Reshaping a minibinder against Treponema YbeY

An aspartate on one of the target's strands marked this site, a negative charge on a surface that also offered serines, leucines and isoleucines. The target was the endoribonuclease YbeY from Treponema, possibly a single domain of it, and the binder was a helical minibinder of 78 residues.

Target sequence: MADRIAVSLSENAALPSWIENVAPFTQKALGVLGFSGEEISILLCDDAYMAFLNKTYRGIEGATDVLSFENGTSYIDEEGTEWKCAGDIAISLDTLSKNAAAFETDEDSELKRLIVHGLLHLNGYDHGKEHIEEGKAPECDMLVIQEQVLAKLCGEKIIG

Starting binder: REERLRQMRPAIVMYARRAIALARHGEAKLAREVLAFFRRRVLRQFGPDDPERAEIIEAAFAFARRRIEEIVEELERQ

Here is the predicted structure of the unmutated complex.
Amino acid sequence: MADRIAVSLSENAALPSWIENVAPFTQKALGVLGFSGEEISILLCDDAYMAFLNKTYRGIEGATDVLSFENGTSYIDEEGTEWKCAGDIAISLDTLSKNAAAFETDEDSELKRLIVHGLLHLNGYDHGKEHIEEGKAPECDMLVIQEQVLAKLCGEKIIG
Amino acid sequence: REERLRQMRPAIVMYARRAIALARHGEAKLAREVLAFFRRRVLRQFGPDDPERAEIIEAAFAFARRRIEEIVEELERQ
């Protein structure tokens, strides 16, 4: 019933004071979305490491705000509980700050958005690909769900 | 398959570095939790049906754990 969430930091990234708030928020977001039994890793990194990931796994130069690496395999543990290895989410702290400023919003709101966005991607949603077969969630459906979840979690704070 | 084995060592190094980074920032509890999470992931992915490989994995994570504790002790002395 619970989820397994690990939050880590790339080697050269600055430690955010709020890092311990990320996993509890993610747990609540999964609950609101109706997902459970998921193993997820969240990596907080700088733009340099994000650019490395973006080039290595997407073939794209430069950093971005969030990358998701869907796994989707499942296993049954020694106690008989089934776990879904949903995958990994990488978030650039540098791009987060830049985007919050650009969108005229605070970093807390932007971070929560990136986390929920990543969780939806790990669970089969994709707003940028019209060629997703049966799982072809239109961009509006994913974004609607994202905003509904964020509204339900508006009282939850990660930063600040 | 041997392709999975070639991915094992780089994955362990990557995961250990992430946990060690947390320890260097004084986040000892989080570093230990993160290392334990990735140890379980690697054992599950690469350890089944091969006790020698599981032993290699355990040794690697034990080494990373010692590095974390050394860092914690150093920071506490400062």

All structures were computed, and every change in binding was a prediction model's judgment of the interface, with nothing measured.

At the start, the binder's second helix laid F37 against the target's R4, A6, I40 and S41, and paired R41 with that aspartate, D88. Its first helix reached the target's S8, E11, L15 and L43. Each variant introduced swaps into the template, meaning the best binder so far.

Variant 1. Given L to F at position 22, E to Y at position 27 and F to H at position 37, the binder was predicted to bind far worse. In the template, L22 had grazed the target around L9, E27 had rested on target L15, and F37 had covered the strands. Histidine is smaller and more polar than phenylalanine and may have covered them poorly, but the variant had no reliable pose to check this against. The template was kept.

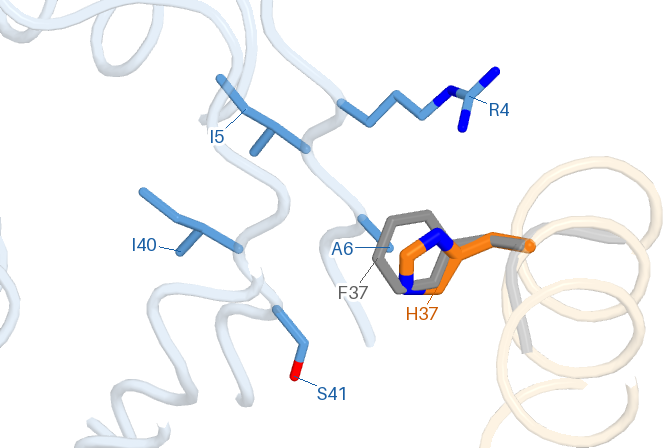
F to H at position 37 is overlaid on the template's pose near target R4, A6, I40 and S41, with the old side chain gray, the new one orange and target residues blue. Dashes in these pictures mark polar contacts in a single prediction; a bond that most other predictions lack is treated as absent in the text.

Variant 2. Owing to A to M at position 21, V to L at position 34 and R to Y at position 41, the modelled complex weakened sharply. Binder A21 and V34 had only brushed the target, while R41 had formed the salt bridge to target D88. The variant could not be placed with confidence and was dropped. Loss of the positive charge was one plausible cause, and crowding by the larger side chains at 21 and 34 was another.

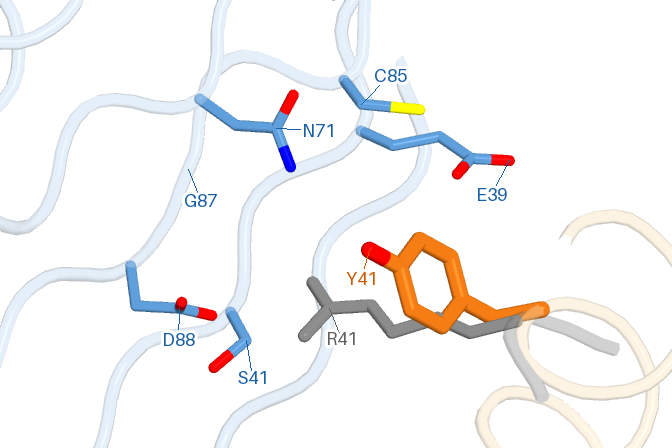
R to Y at position 41 is overlaid on the template's pose near target E39, G87 and D88.

Variant 3. The swaps L to H at position 22, F to M at position 37 and R to L at position 41 meant a probable severe impairment of binding. They put a polar ring where binder L22 had faced a largely nonpolar surface, took the aromatic ring off the strands and removed the charge opposite target D88. Any of these could have mattered, and no dependable pose emerged. The template stood.

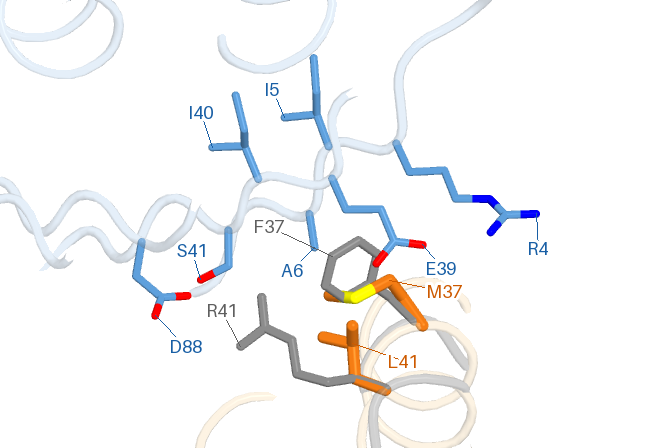
F to M at position 37 and R to L at position 41 are overlaid on the template's pose near target A6, I40, S41 and D88.

Variant 4. After M to K at position 14, A to F at position 21 and H to W at position 25, predicted affinity was far lower. All lay on the binder's first helix, where M14 had skimmed target Y49, A21 had skimmed target L9 through E11, and H25 had leaned on target L15. The bulky new rings may not have fitted against that loop, although the variant's placement was too uncertain to tell. None of the swaps was kept.

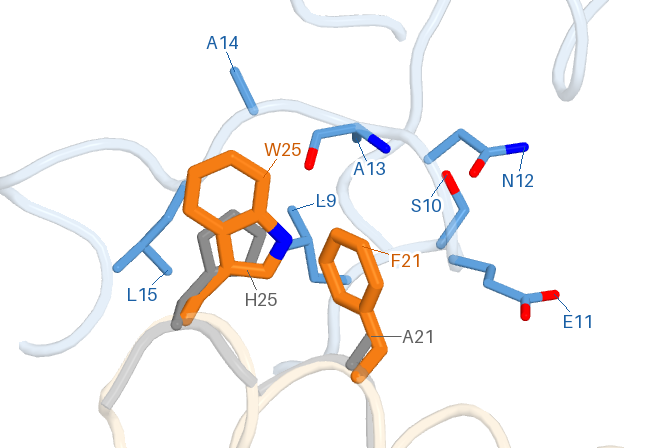
H to W at position 25 and A to F at position 21 are overlaid on the template's pose along target L9 through L15.

Variant 5. With R to H at position 17, E to Y at position 27 and R to I at position 41, the binder was expected to bind much worse. Binder R17 had made only glancing contact with target E11, and E27 had sat near the like charge of target E20. Isoleucine could not replace the salt bridge from R41 to target D88, which may have outweighed any relief at position 27. No trustworthy pose was found, and the template remained.

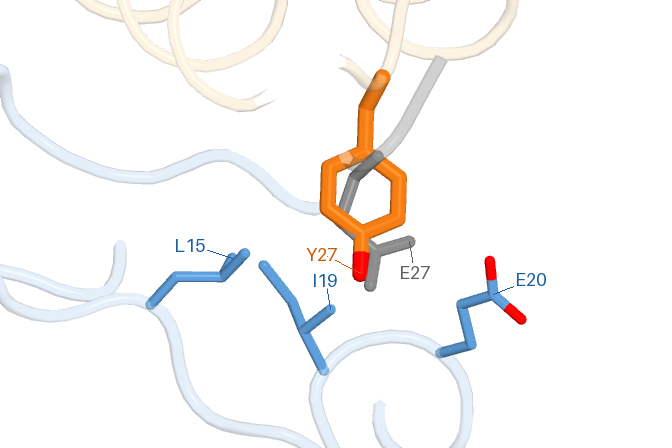
E to Y at position 27 is shown with target L15, I19 and E20.

Variant 6. Owing to L to A at position 22, F to I at position 37 and F to W at position 38, the computed complex became far weaker. In the template, F37 and F38 had both touched target S41 from the second helix. A branched side chain beside a larger ring may have matched the strands poorly, while alanine shortened the reach of position 22. The variant lacked a convincing pose and was set aside.

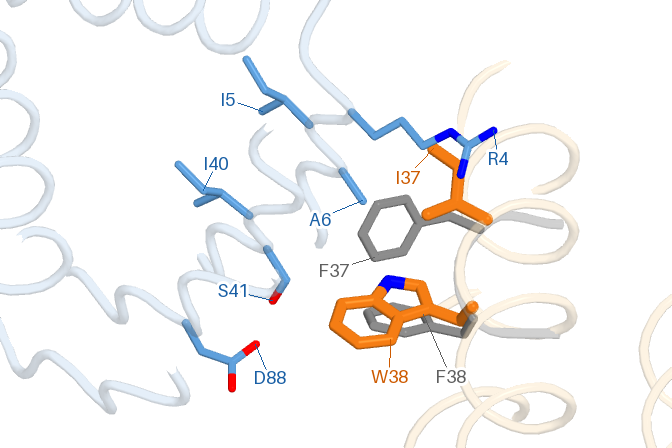
F to I at position 37 and F to W at position 38 are overlaid on the template's pose near target R4, A6, I40 and S41.

Variant 7. The swap R to Q at position 18 brought a probable improvement in binding. On the first helix, arginine had lain against the target's S8 and L43. Glutamine kept those contacts and added a hydrogen bond to S8. Because the swap came alone, the gain belonged to it, plausibly because a shorter, neutral amide suited the serine hydroxyl. This variant became the template.

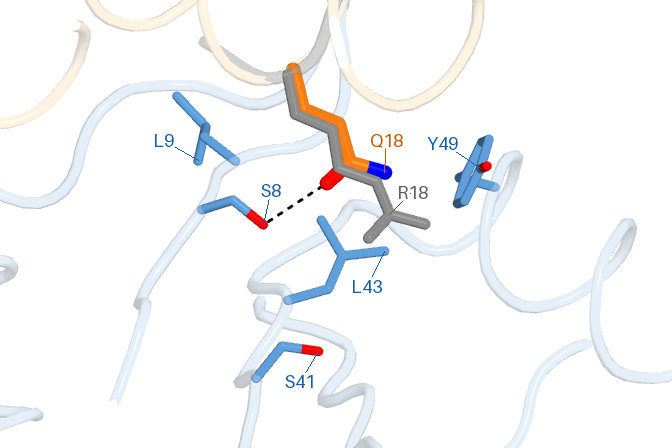
R to Q at position 18 is shown with target S8, L43 and Y49.

Variant 8. After H to N at position 25, E to N at position 27 and L to M at position 30, predicted affinity was about the same. Binder N25 still touched target L15. N27 gave up its contact with that leucine but replaced the repulsion from target E20 with a hydrogen bond, and M30 reached target V7 and E20 as well as I19. Extra contacts thus did not guarantee a net gain, and the template was unchanged.

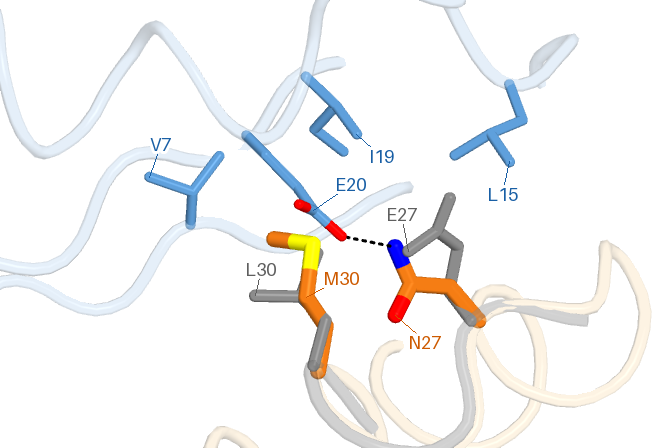
L to M at position 30 and E to N at position 27 are shown with target V7, L15, I19 and E20.

Variant 9. Given L to A at position 22, L to E at position 30 and R to M at position 41, the binder was predicted to bind far worse. The template's L22 and L30 had made nonpolar contacts with target L9 and I19, respectively. The swaps trimmed the first, made the second acidic and removed the charge facing target D88. Each was a plausible liability, but no firm pose resulted, and none was carried forward.

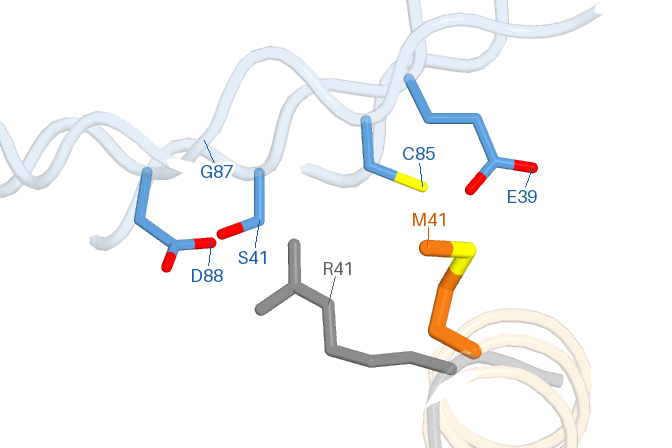
R to M at position 41 is overlaid on the template's pose near target E39, G87 and D88.

Variant 10. Owing to R to H at position 17, L to M at position 30 and R to N at position 41, the modelled complex weakened greatly. Its geometry was uncertain. Methionine beside target I19 had been tolerated in variant 8, so suspicion fell on the lost salt bridge to target D88, though removing the arginine near target E11 could also have contributed. The template was retained.

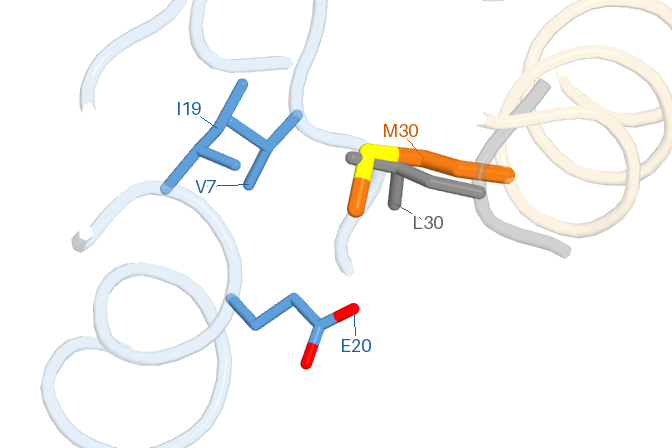
L to M at position 30 is shown with target V7, I19 and E20.

Variant 11. Together, A to S at position 16, E to R at position 27 and V to A at position 34 gave a probable improvement in binding. In the binder's loop, R27 kept the contact with target L15 and turned the repulsion from target E20 into a salt bridge. Position 16 stayed off the interface, and position 34 still only grazed it. Relative to the template, L22 gained contact with target S8 and R24 paired with target E11, while Q18 lost its packing against that serine. The charge reversal was the likeliest explanation, though it was not tested alone. All three swaps entered the template.

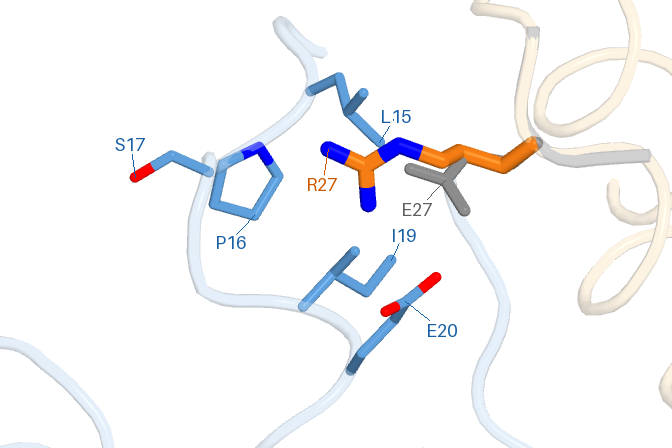
E to R at position 27 is shown with target L15, I19 and E20.

Variant 12. After R to D at position 27, F to H at position 37 and F to Y at position 38, computed affinity was much lower. Aspartate put a negative charge back where R27 had paired with target E20. The other swaps added polarity where F37 had covered the strands and F38 had met target S8. Either effect might explain why no reliable pose appeared. The template stayed as it was.

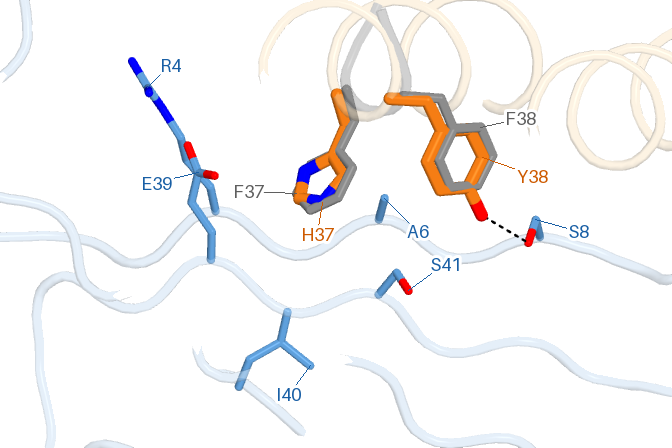
F to H at position 37 and F to Y at position 38 are shown with target R4, A6, S8, I40 and S41.

Variant 13. With A to E at position 34, F to E at position 37 and R to Y at position 41, the binder was expected to bind far worse. Its second helix lost both the ring on the strands and the salt bridge to target D88, and a charge replaced the alanine near target A6 and V7. The now more acidic helix may have been repelled by target E39 and D88. The variant could not be positioned with any certainty and was discarded.

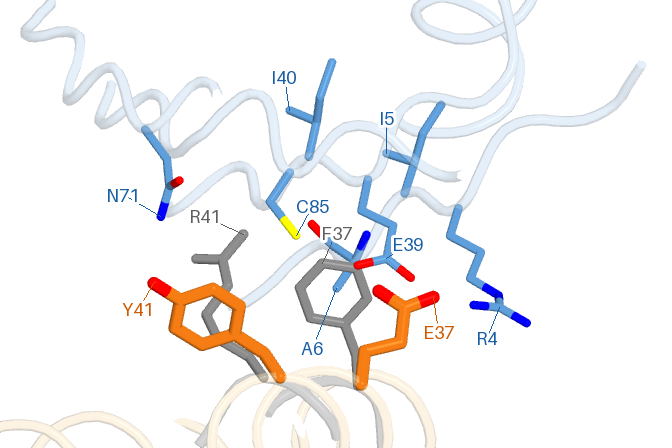
F to E at position 37 and R to Y at position 41 are overlaid on the template's pose near target R4, A6, E39 and I40.

Variant 14. Owing to R to L at position 9, P to F at position 10 and R to E at position 67, the predicted complex strengthened. None of the old residues had held a steady target contact, nor did L9 or E67 of the binder. F10, however, reached from the first helix to the target's F52 and Y57. Binder Y15 also gained a hydrogen bond to target D88, and R17 settled against target E11 in a salt bridge, while R24 and R44 lost their bridges to target E11 and E39. The new aromatic packing probably helped, and removing proline may have steadied the helix, but the swaps were not separated. This variant became the template.

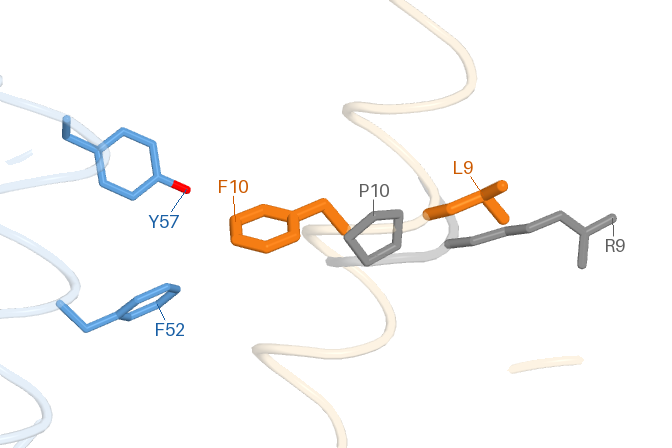
P to F at position 10 and R to L at position 9 are shown with target F52 and Y57.

Variant 15. The swaps Y to Q at position 15, E to D at position 33 and A to G at position 60 were a probable wash. Positions 33 and 60 had no lasting target contact before or after. Q15 lost the hydrogen bond to target D88, and R41 let go of the target backbone at E39 and G87. In possible compensation, Q18 bonded to target Y49, and R44 to target E39 and Y75. The template was kept.

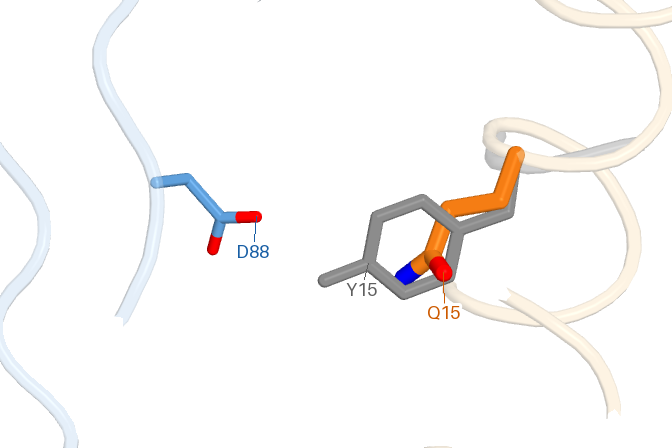
Y to Q at position 15 is shown with target D88.

Variant 16. After Q to N at position 18, R to D at position 40 and R to K at position 41, predicted affinity was essentially unchanged. Binder N18 hydrogen-bonded to target Y49 in place of S8 and touched target L9 as well as L43. D40 ended the repulsion from target R4 without forming a steady contact. K41 lost arginine's backbone bonds but held the salt bridge to target D88, suggesting that charge was what mattered most there. The swaps were not adopted.

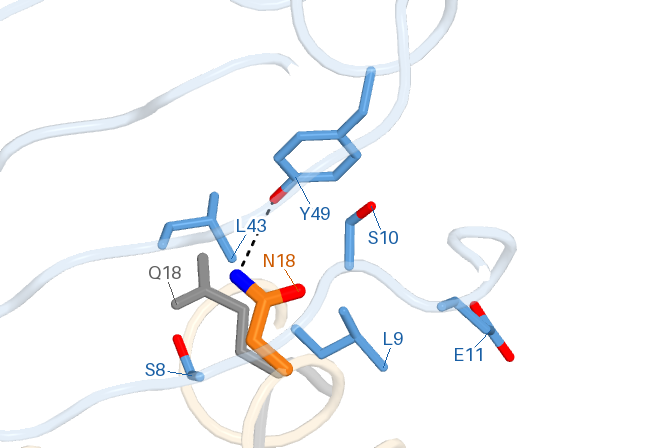
Q to N at position 18 is shown with target S8, L9, L43 and Y49.

The best design overall was variant 14, which also carried the swaps of variants 7 and 11. Its interface was modelled with confidence, and it was predicted to bind far better than the starting binder.

Final binder: REERLRQMLFAIVMYSRQAIALARHGRAKLAREALAFFRRRVLRQFGPDDPERAEIIEAAFAFARREIEEIVEELERQ

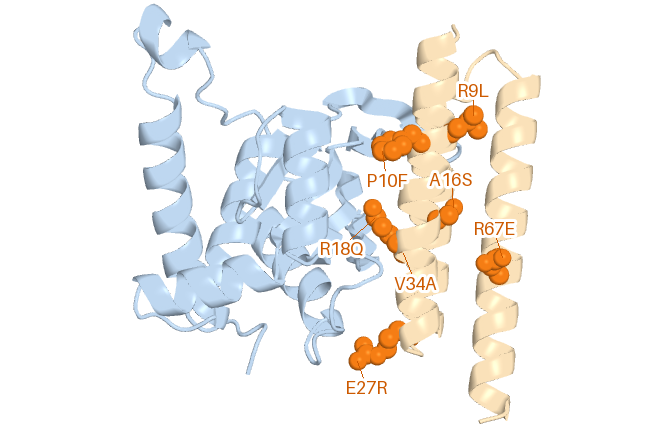
The whole final complex is shown with the target pale blue, the binder pale orange and the side chains that differ from the start as orange spheres.

On the binder's second helix, the predictions favored phenylalanine at position 37 across the target's strands and a positive side chain, arginine or lysine, at position 41 opposite target D88. On the first helix, they favored an amide at position 18 near target S8 and L43, the only gain traced to a single swap, and an aromatic ring at position 10 against target F52 and Y57. Between these regions, the preferred design had arginine at position 27 facing target E20, with nonpolar residues at 22 and 30 on target L9 and I19. Every variant that replaced F37 or L22, or removed the charge at 41, was predicted to bind far worse, as was the one with bulky rings at 21 and 25. Those swaps always came with others, so their individual costs remained inferences, but they were the changes that the predictions most clearly advised against.